A tryptophan near the start of the chain marks one edge of the site on our target, an acetyltransferase from Bacteroidota. Beyond it lie isoleucine-rich strands and loops dotted with charged side chains.

Target sequence: MWAKHTIKIGRDFYIGRDSQIESDCIIGDFVIFGNKVAVVGRYDHHYQQVGVPIRHAMEIRDQDYNWKGVESGPTMIGDDVWVGYGSIIMSGVHIGNGAIIAAGSLVVKDVEPYAIYGGVPAKKLKDRFSTLEDQVEHARILSERDGRKIVKKQKEH

The starting design is a 65-residue minibinder: MDSEDLEWVEVEITMDKEDLDNAKEQVKYLFGGRPVISAEVVDVEDIDDDYVVVTLRVLRVRRRR

Nothing here is measured: both structures and binding outcomes are computational predictions.

Initially, the binder's first strand pairs with the backbone of target H5, I7 and I9, while binder L30 and F31 rest against target isoleucines. Each variant edits the best binder so far, the incumbent, and its edits carry forward only if it takes over.

Problem: Binder D48, in the second strand, forms salt bridges with target R11 and R148. Tighter or looser binding after D48->N?

Solution: Neither, really, in the prediction. The neutral asparagine holds no steady contact, which suggests these bridges are dispensable.

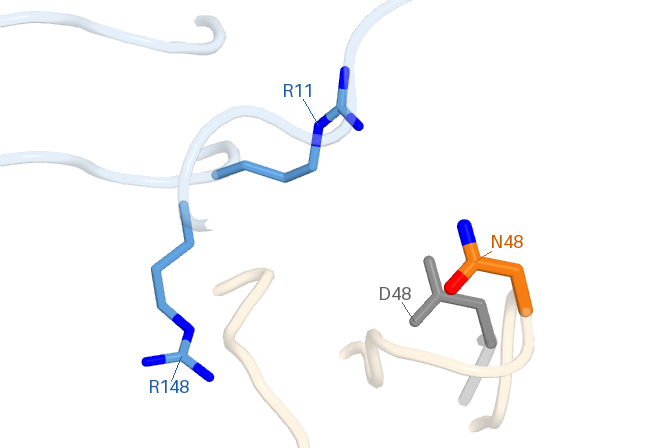
D48->N, with the old side chain gray, the new one orange, and target R11 and R148 blue. Dashes in these pictures mark polar contacts in a single prediction; a bond that most other predictions lack is treated as absent in the text.

Problem: Binder D16, in the first strand, has no lasting target contact. How would a variant carrying D16->R fare?

Solution: Likely better, and it becomes the incumbent. Arginine forms a salt bridge with target D12, though binder D50 loses its bridge to target K149. Replacing a negative charge with a positive one near an acid plausibly explains the gain.

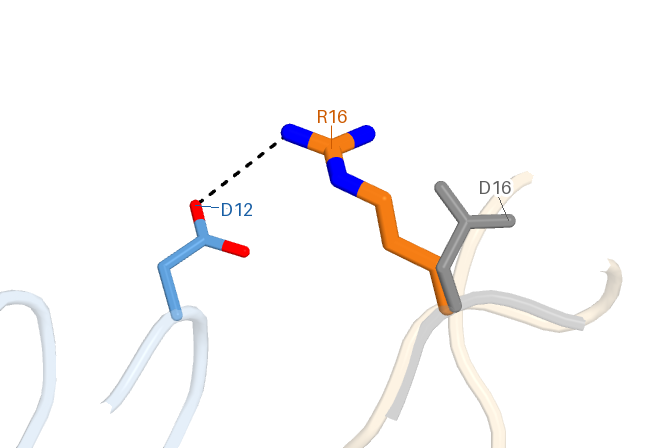
D16->R beside target D12.

Problem: The binder's last residue, R65, grazes target R55. Does R65->N make a better or a worse binder?

Solution: Neither; predicted binding stays comparable. Asparagine brushes target E22, D44 and H45, and binder R64 settles against that histidine, apparently adding little.

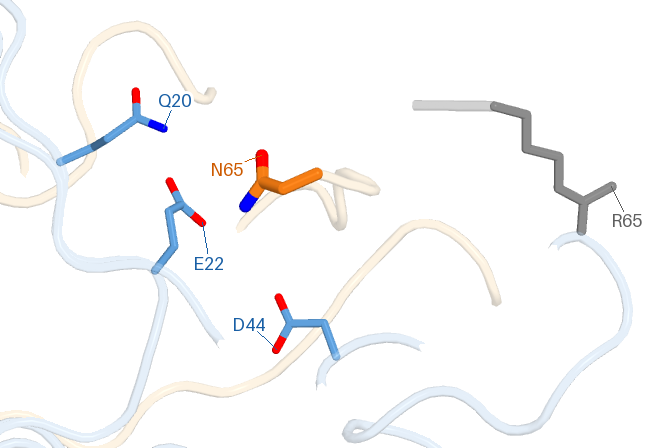
R65->N near target Q20, E22 and D44, with the old binder laid onto the new pose.

Problem: Binder loop residue R34 bridges to target E22, while second-strand I47 skims target R11. Does R34->N + I47->E raise, lower or preserve binding?

Solution: It raises predicted binding, and both edits stay. N34 hydrogen-bonds to target E22, E47 forms a salt bridge with target R11, and binder E10 gains one with target K4. Better charge pairing may be responsible, but neither edit is isolated.

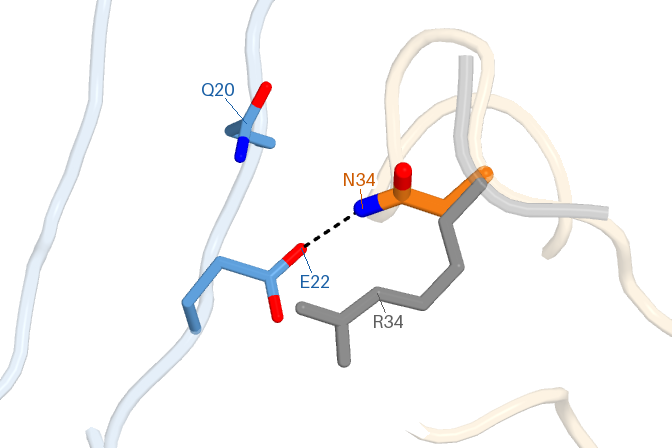
R34->N beside target Q20 and E22.

Problem: R64, in the binder's tail, lightly touches target H45 and E59. Is R64->L likely to harm binding?

Solution: No, it is predicted to be neutral. Leucine lies against target D44 and R61 and makes a backbone hydrogen bond with target H45, yet these contacts bring no clear advantage.

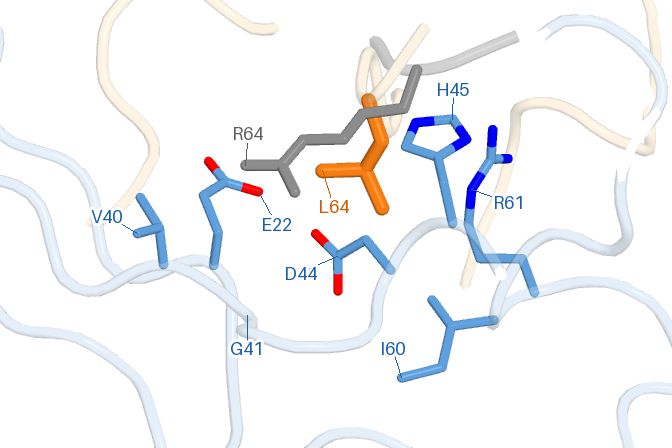
R64->L among target residues including D44, H45 and R61.

Problem: Binder E12 pairs with the backbone of target I7 and I9 and bridges to target K8; binder loop residue F31 leans on target I7. Is E12->D + F31->Y neutral?

Solution: No, it is predicted to be severely detrimental. The pose shifts: binder D12 keeps only the backbone bond to target I7, Y31 merely grazes the site, and binder N34 releases target E22. The shorter acid, the added hydroxyl near a hydrophobic patch, or both could be responsible.

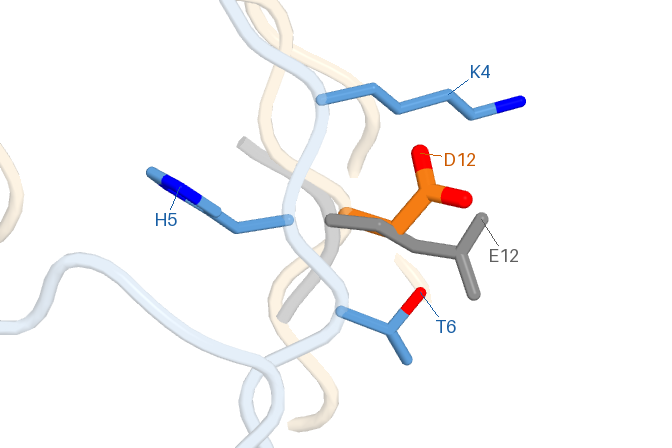
E12->D near target K4, H5 and T6, with the old binder laid onto the new pose.

Problem: Binder T14, in the first strand, bonds to the backbone of target I9 and rests against target G10 and R11. Tighter or looser after T14->V?

Solution: Neither, by prediction. Similarly shaped valine keeps those contacts, so the hydroxyl seems unnecessary. Binder E10 lets go of target K4 without evident cost.

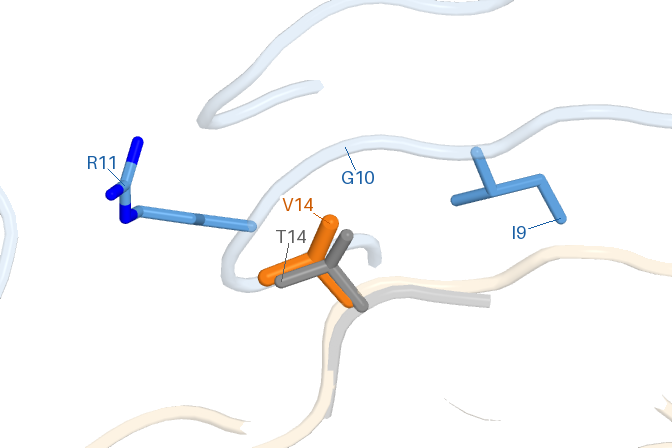
T14->V beside target I9, G10 and R11.

Problem: Binder T14 lies along target I9, G10 and R11, while R64 skims target H45 and E59. How would T14->V + R64->F fare?

Solution: Likely on par with the incumbent. Valine preserves the strand pairing, and phenylalanine makes only the glancing contacts that arginine does.

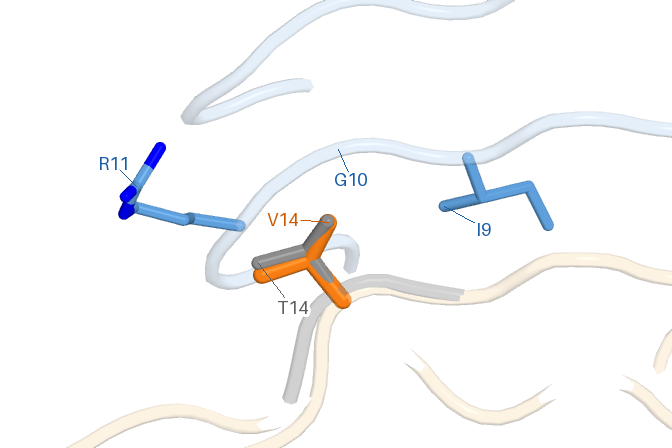
T14->V with target I9, G10 and R11.

Problem: Neither first-strand L6 nor terminal R65 of the incumbent holds a steady target contact. Does L6->I + R65->Q make a better or a worse binder?

Solution: Neither; the computed result is comparable. I6 remains uninvolved. Q65 hydrogen-bonds to target Q20 and rests against target E22, apparently too little to matter here.

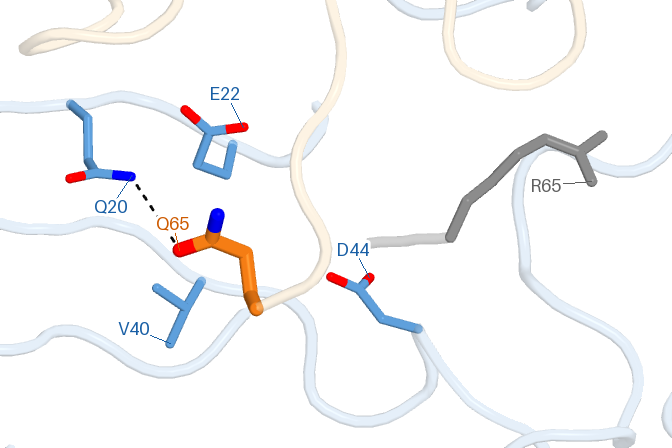
R65->Q near target Q20, E22, V40 and D44, with the old binder laid onto the new pose.

Problem: In the binder's first strand, W8 brushes target K4 and H5, and T14 pairs with target I9. Does W8->Y + T14->V raise, lower or preserve binding?

Solution: It preserves modelled binding. Tyrosine just reaches target H5 and valine maintains the pairing, suggesting that the large tryptophan ring contributes little.

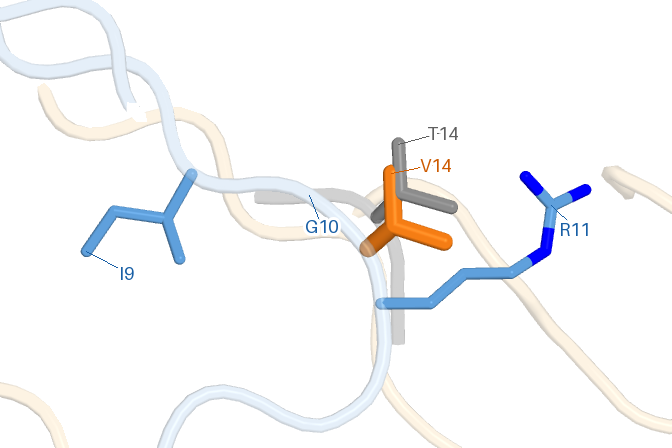
T14->V alongside target I9, G10 and R11.

Problem: Binder helix residue Y29 grazes target I15 and S19. In the tail, R62 bridges to target E59 and D62 and lies against target R61. Is Y29->H + R62->T likely to be harmful?

Solution: No, the prediction is neutral. Histidine keeps the light contacts, while threonine meets target Y43. Binder N34 loses its bond to target E22, but binder E7 engages target H5, R42 and Y43, perhaps offsetting the losses.

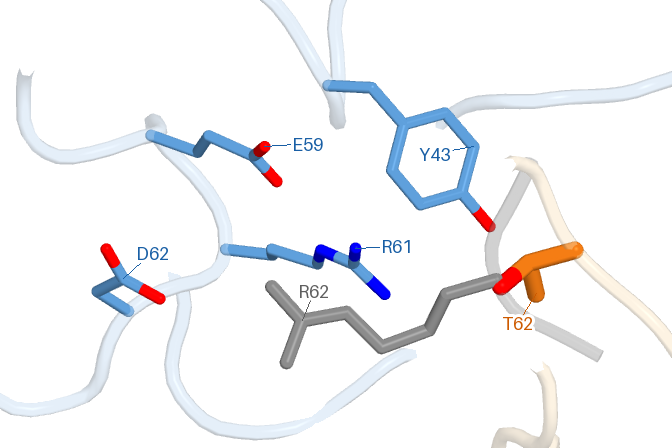
R62->T among target Y43, E59, R61 and D62.

Problem: L30, in the binder's helix, nestles against target I7, I9 and I15 and bonds to the backbone of target I21. Is L30->V neutral?

Solution: No, it is predicted to be detrimental. Valine keeps the backbone bond and touches target I21, but loses the other isoleucines. It is probably too short to fill this hydrophobic patch.

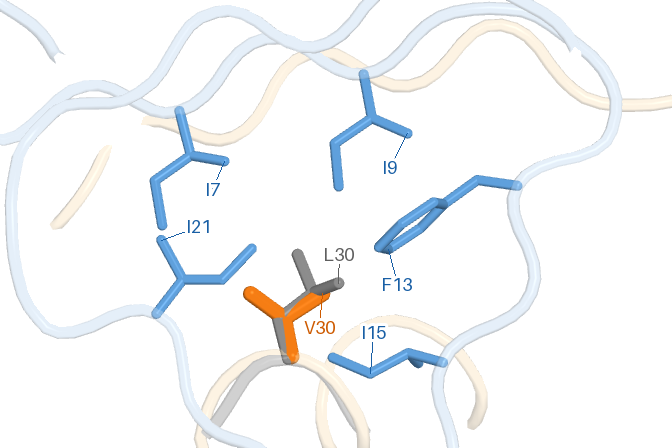
L30->V among target I7, I9, F13, I15 and I21.

Problem: Binder R64 makes faint contact with target H45 and E59. Tighter or looser after R64->F alone?

Solution: Neither, really, as modelled. The ring only skims target E59. With leucine also tolerated, this position seems undemanding.

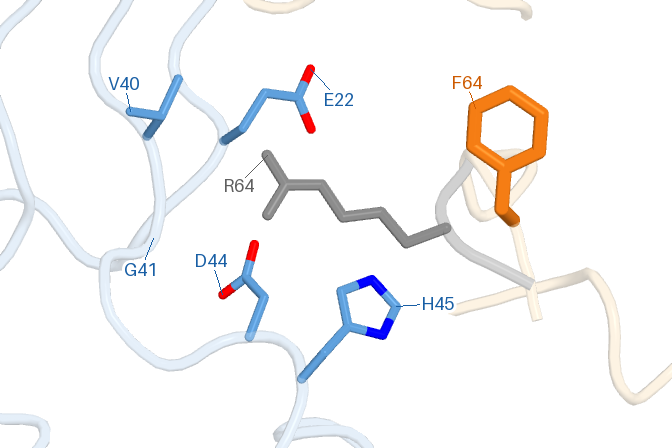
R64->F near target E22, V40, G41, D44 and H45.

Problem: Binder W8 brushes target K4 and H5, and F31 sits against target I7. How would W8->Y + F31->Q fare?

Solution: Far worse than the incumbent, by prediction. Y8 meets target W2, but Q31 has no stable contact, and binder G32 loses its backbone bond to target S19. Since W8->Y is tolerated alongside T14->V, the likelier cause is polar glutamine replacing the hydrophobic ring.

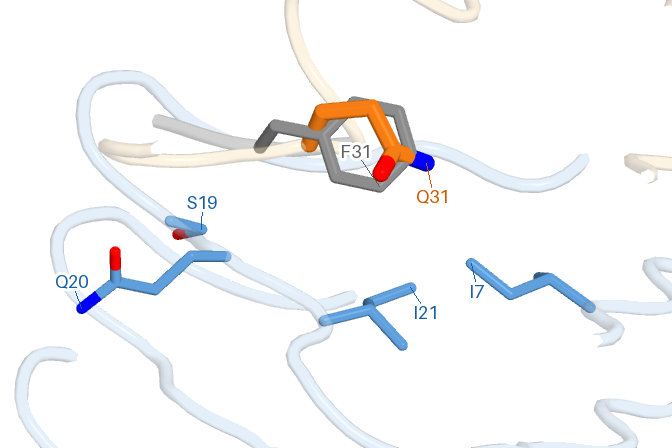
F31->Q near target I7, S19, Q20 and I21.

Problem: Binder R60, in the third strand, bridges to target E22, while R65 has no steady partner. Does R60->K + R65->Q make a better or a worse binder?

Solution: A better one in the prediction, and it becomes the incumbent. Lysine keeps the bridge, while Q65 hydrogen-bonds to target Q20 and touches target E22. Binder E7 and R64 settle against target R61 and H45, respectively, though E7 also nears the like-charged target E22. R65->Q makes the same contacts without benefit alongside L6->I, so lysine or the combination may matter; the contacts don't settle it.

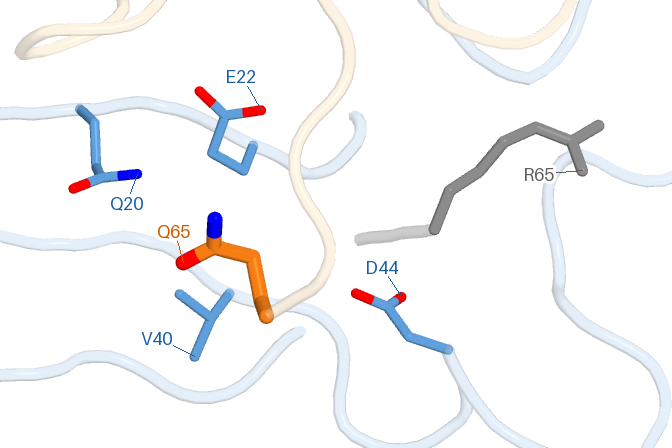
R65->Q beside target Q20, E22, V40 and D44, with the old binder laid onto the new pose.

Problem: Binder W8 now grazes target W2 and H5. Does W8->L raise, lower or preserve binding?

Solution: It preserves predicted binding. Leucine rests on target A3. Binder E7 and R62 release target R61, while R62 picks up target E22 and D44, possibly an even trade.

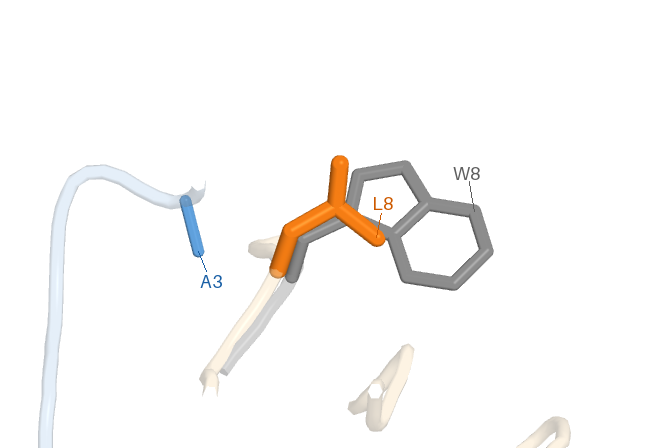
W8->L beside target A3.

Problem: In the binder's first strand, I13 presses against target I9, and R16 bridges to target D12 while sitting near target K152. Is I13->E + R16->Y likely to be harmful?

Solution: Yes, predicted binding is weaker. E13 still touches target I9, but puts a charge against a hydrophobic side chain. Y16 contacts and hydrogen-bonds to target D12, without the salt bridge. Either change could account for the loss.

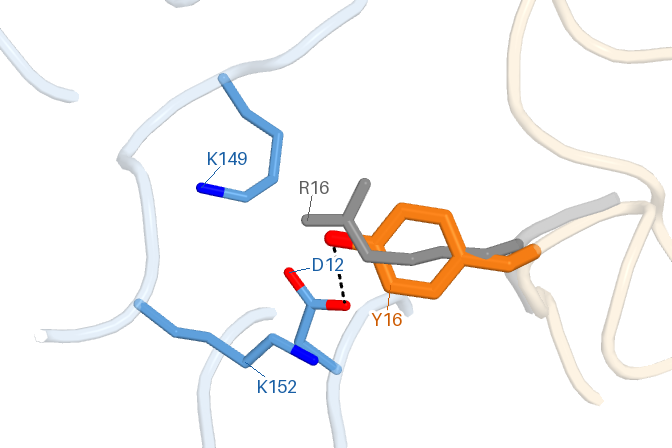
R16->Y near target D12, K149 and K152.

Problem: Binder T14 pairs with target I9, while tail residue R63 has no lasting contact. Is T14->V + R63->S neutral?

Solution: Yes, according to the prediction. Valine again keeps threonine's contacts. Serine meets target E22 as binder R64 leaves target H45, another tail rearrangement of little apparent consequence.

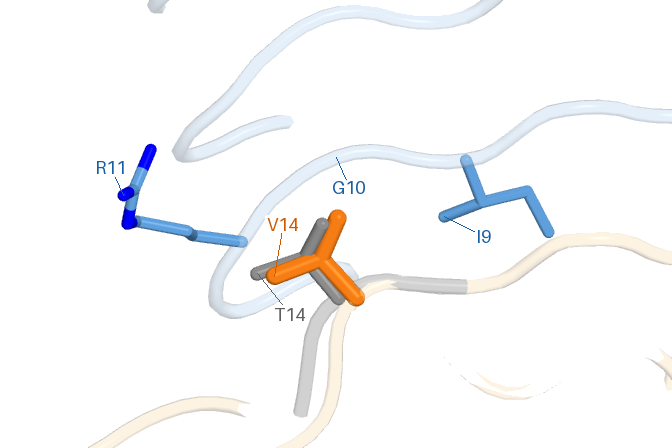
T14->V next to target I9, G10 and R11.

The best design overall carries D16->R + R34->N + I47->E + R60->K + R65->Q and is predicted to bind far better than the start, with a confidently modelled interface.

Final sequence: MDSEDLEWVEVEITMRKEDLDNAKEQVKYLFGGNPVISAEVVDVEDEDDDYVVVTLRVLKVRRRQ

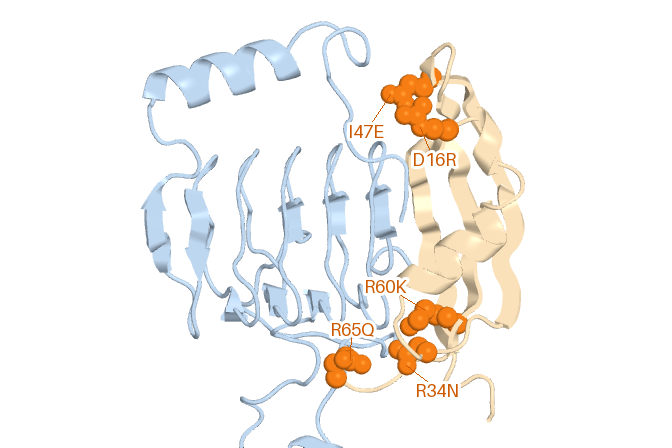
The final complex, with the target pale blue, the binder pale orange and side chains that differ from the start as orange spheres.

What does this target want? The predictions favor a strand whose positions 10, 12 and 14 pair with the backbone of target H5, I7 and I9, with threonine or valine equally suitable at 14. They also favor hydrophobic cover for the target's isoleucines, supplied by binder V9, I13, L30 and F31.

Around that core, the preferred design matches charges: arginine at binder position 16 for target D12, glutamate at 47 for target R11, and lysine at 60 for target E22. Amides at 34 and 65 hydrogen-bond to target E22 and Q20. Of these, only the arginine shows a predicted benefit on its own. Binder position 8 and tail positions 62 to 64 tolerate the substitutions tried.

The predictions argue against shortening binder L30 or making F31 more polar. Shortening E12, charging I13 and removing the positive charge at 16 also look risky, although, as with F31, that evidence comes from paired edits.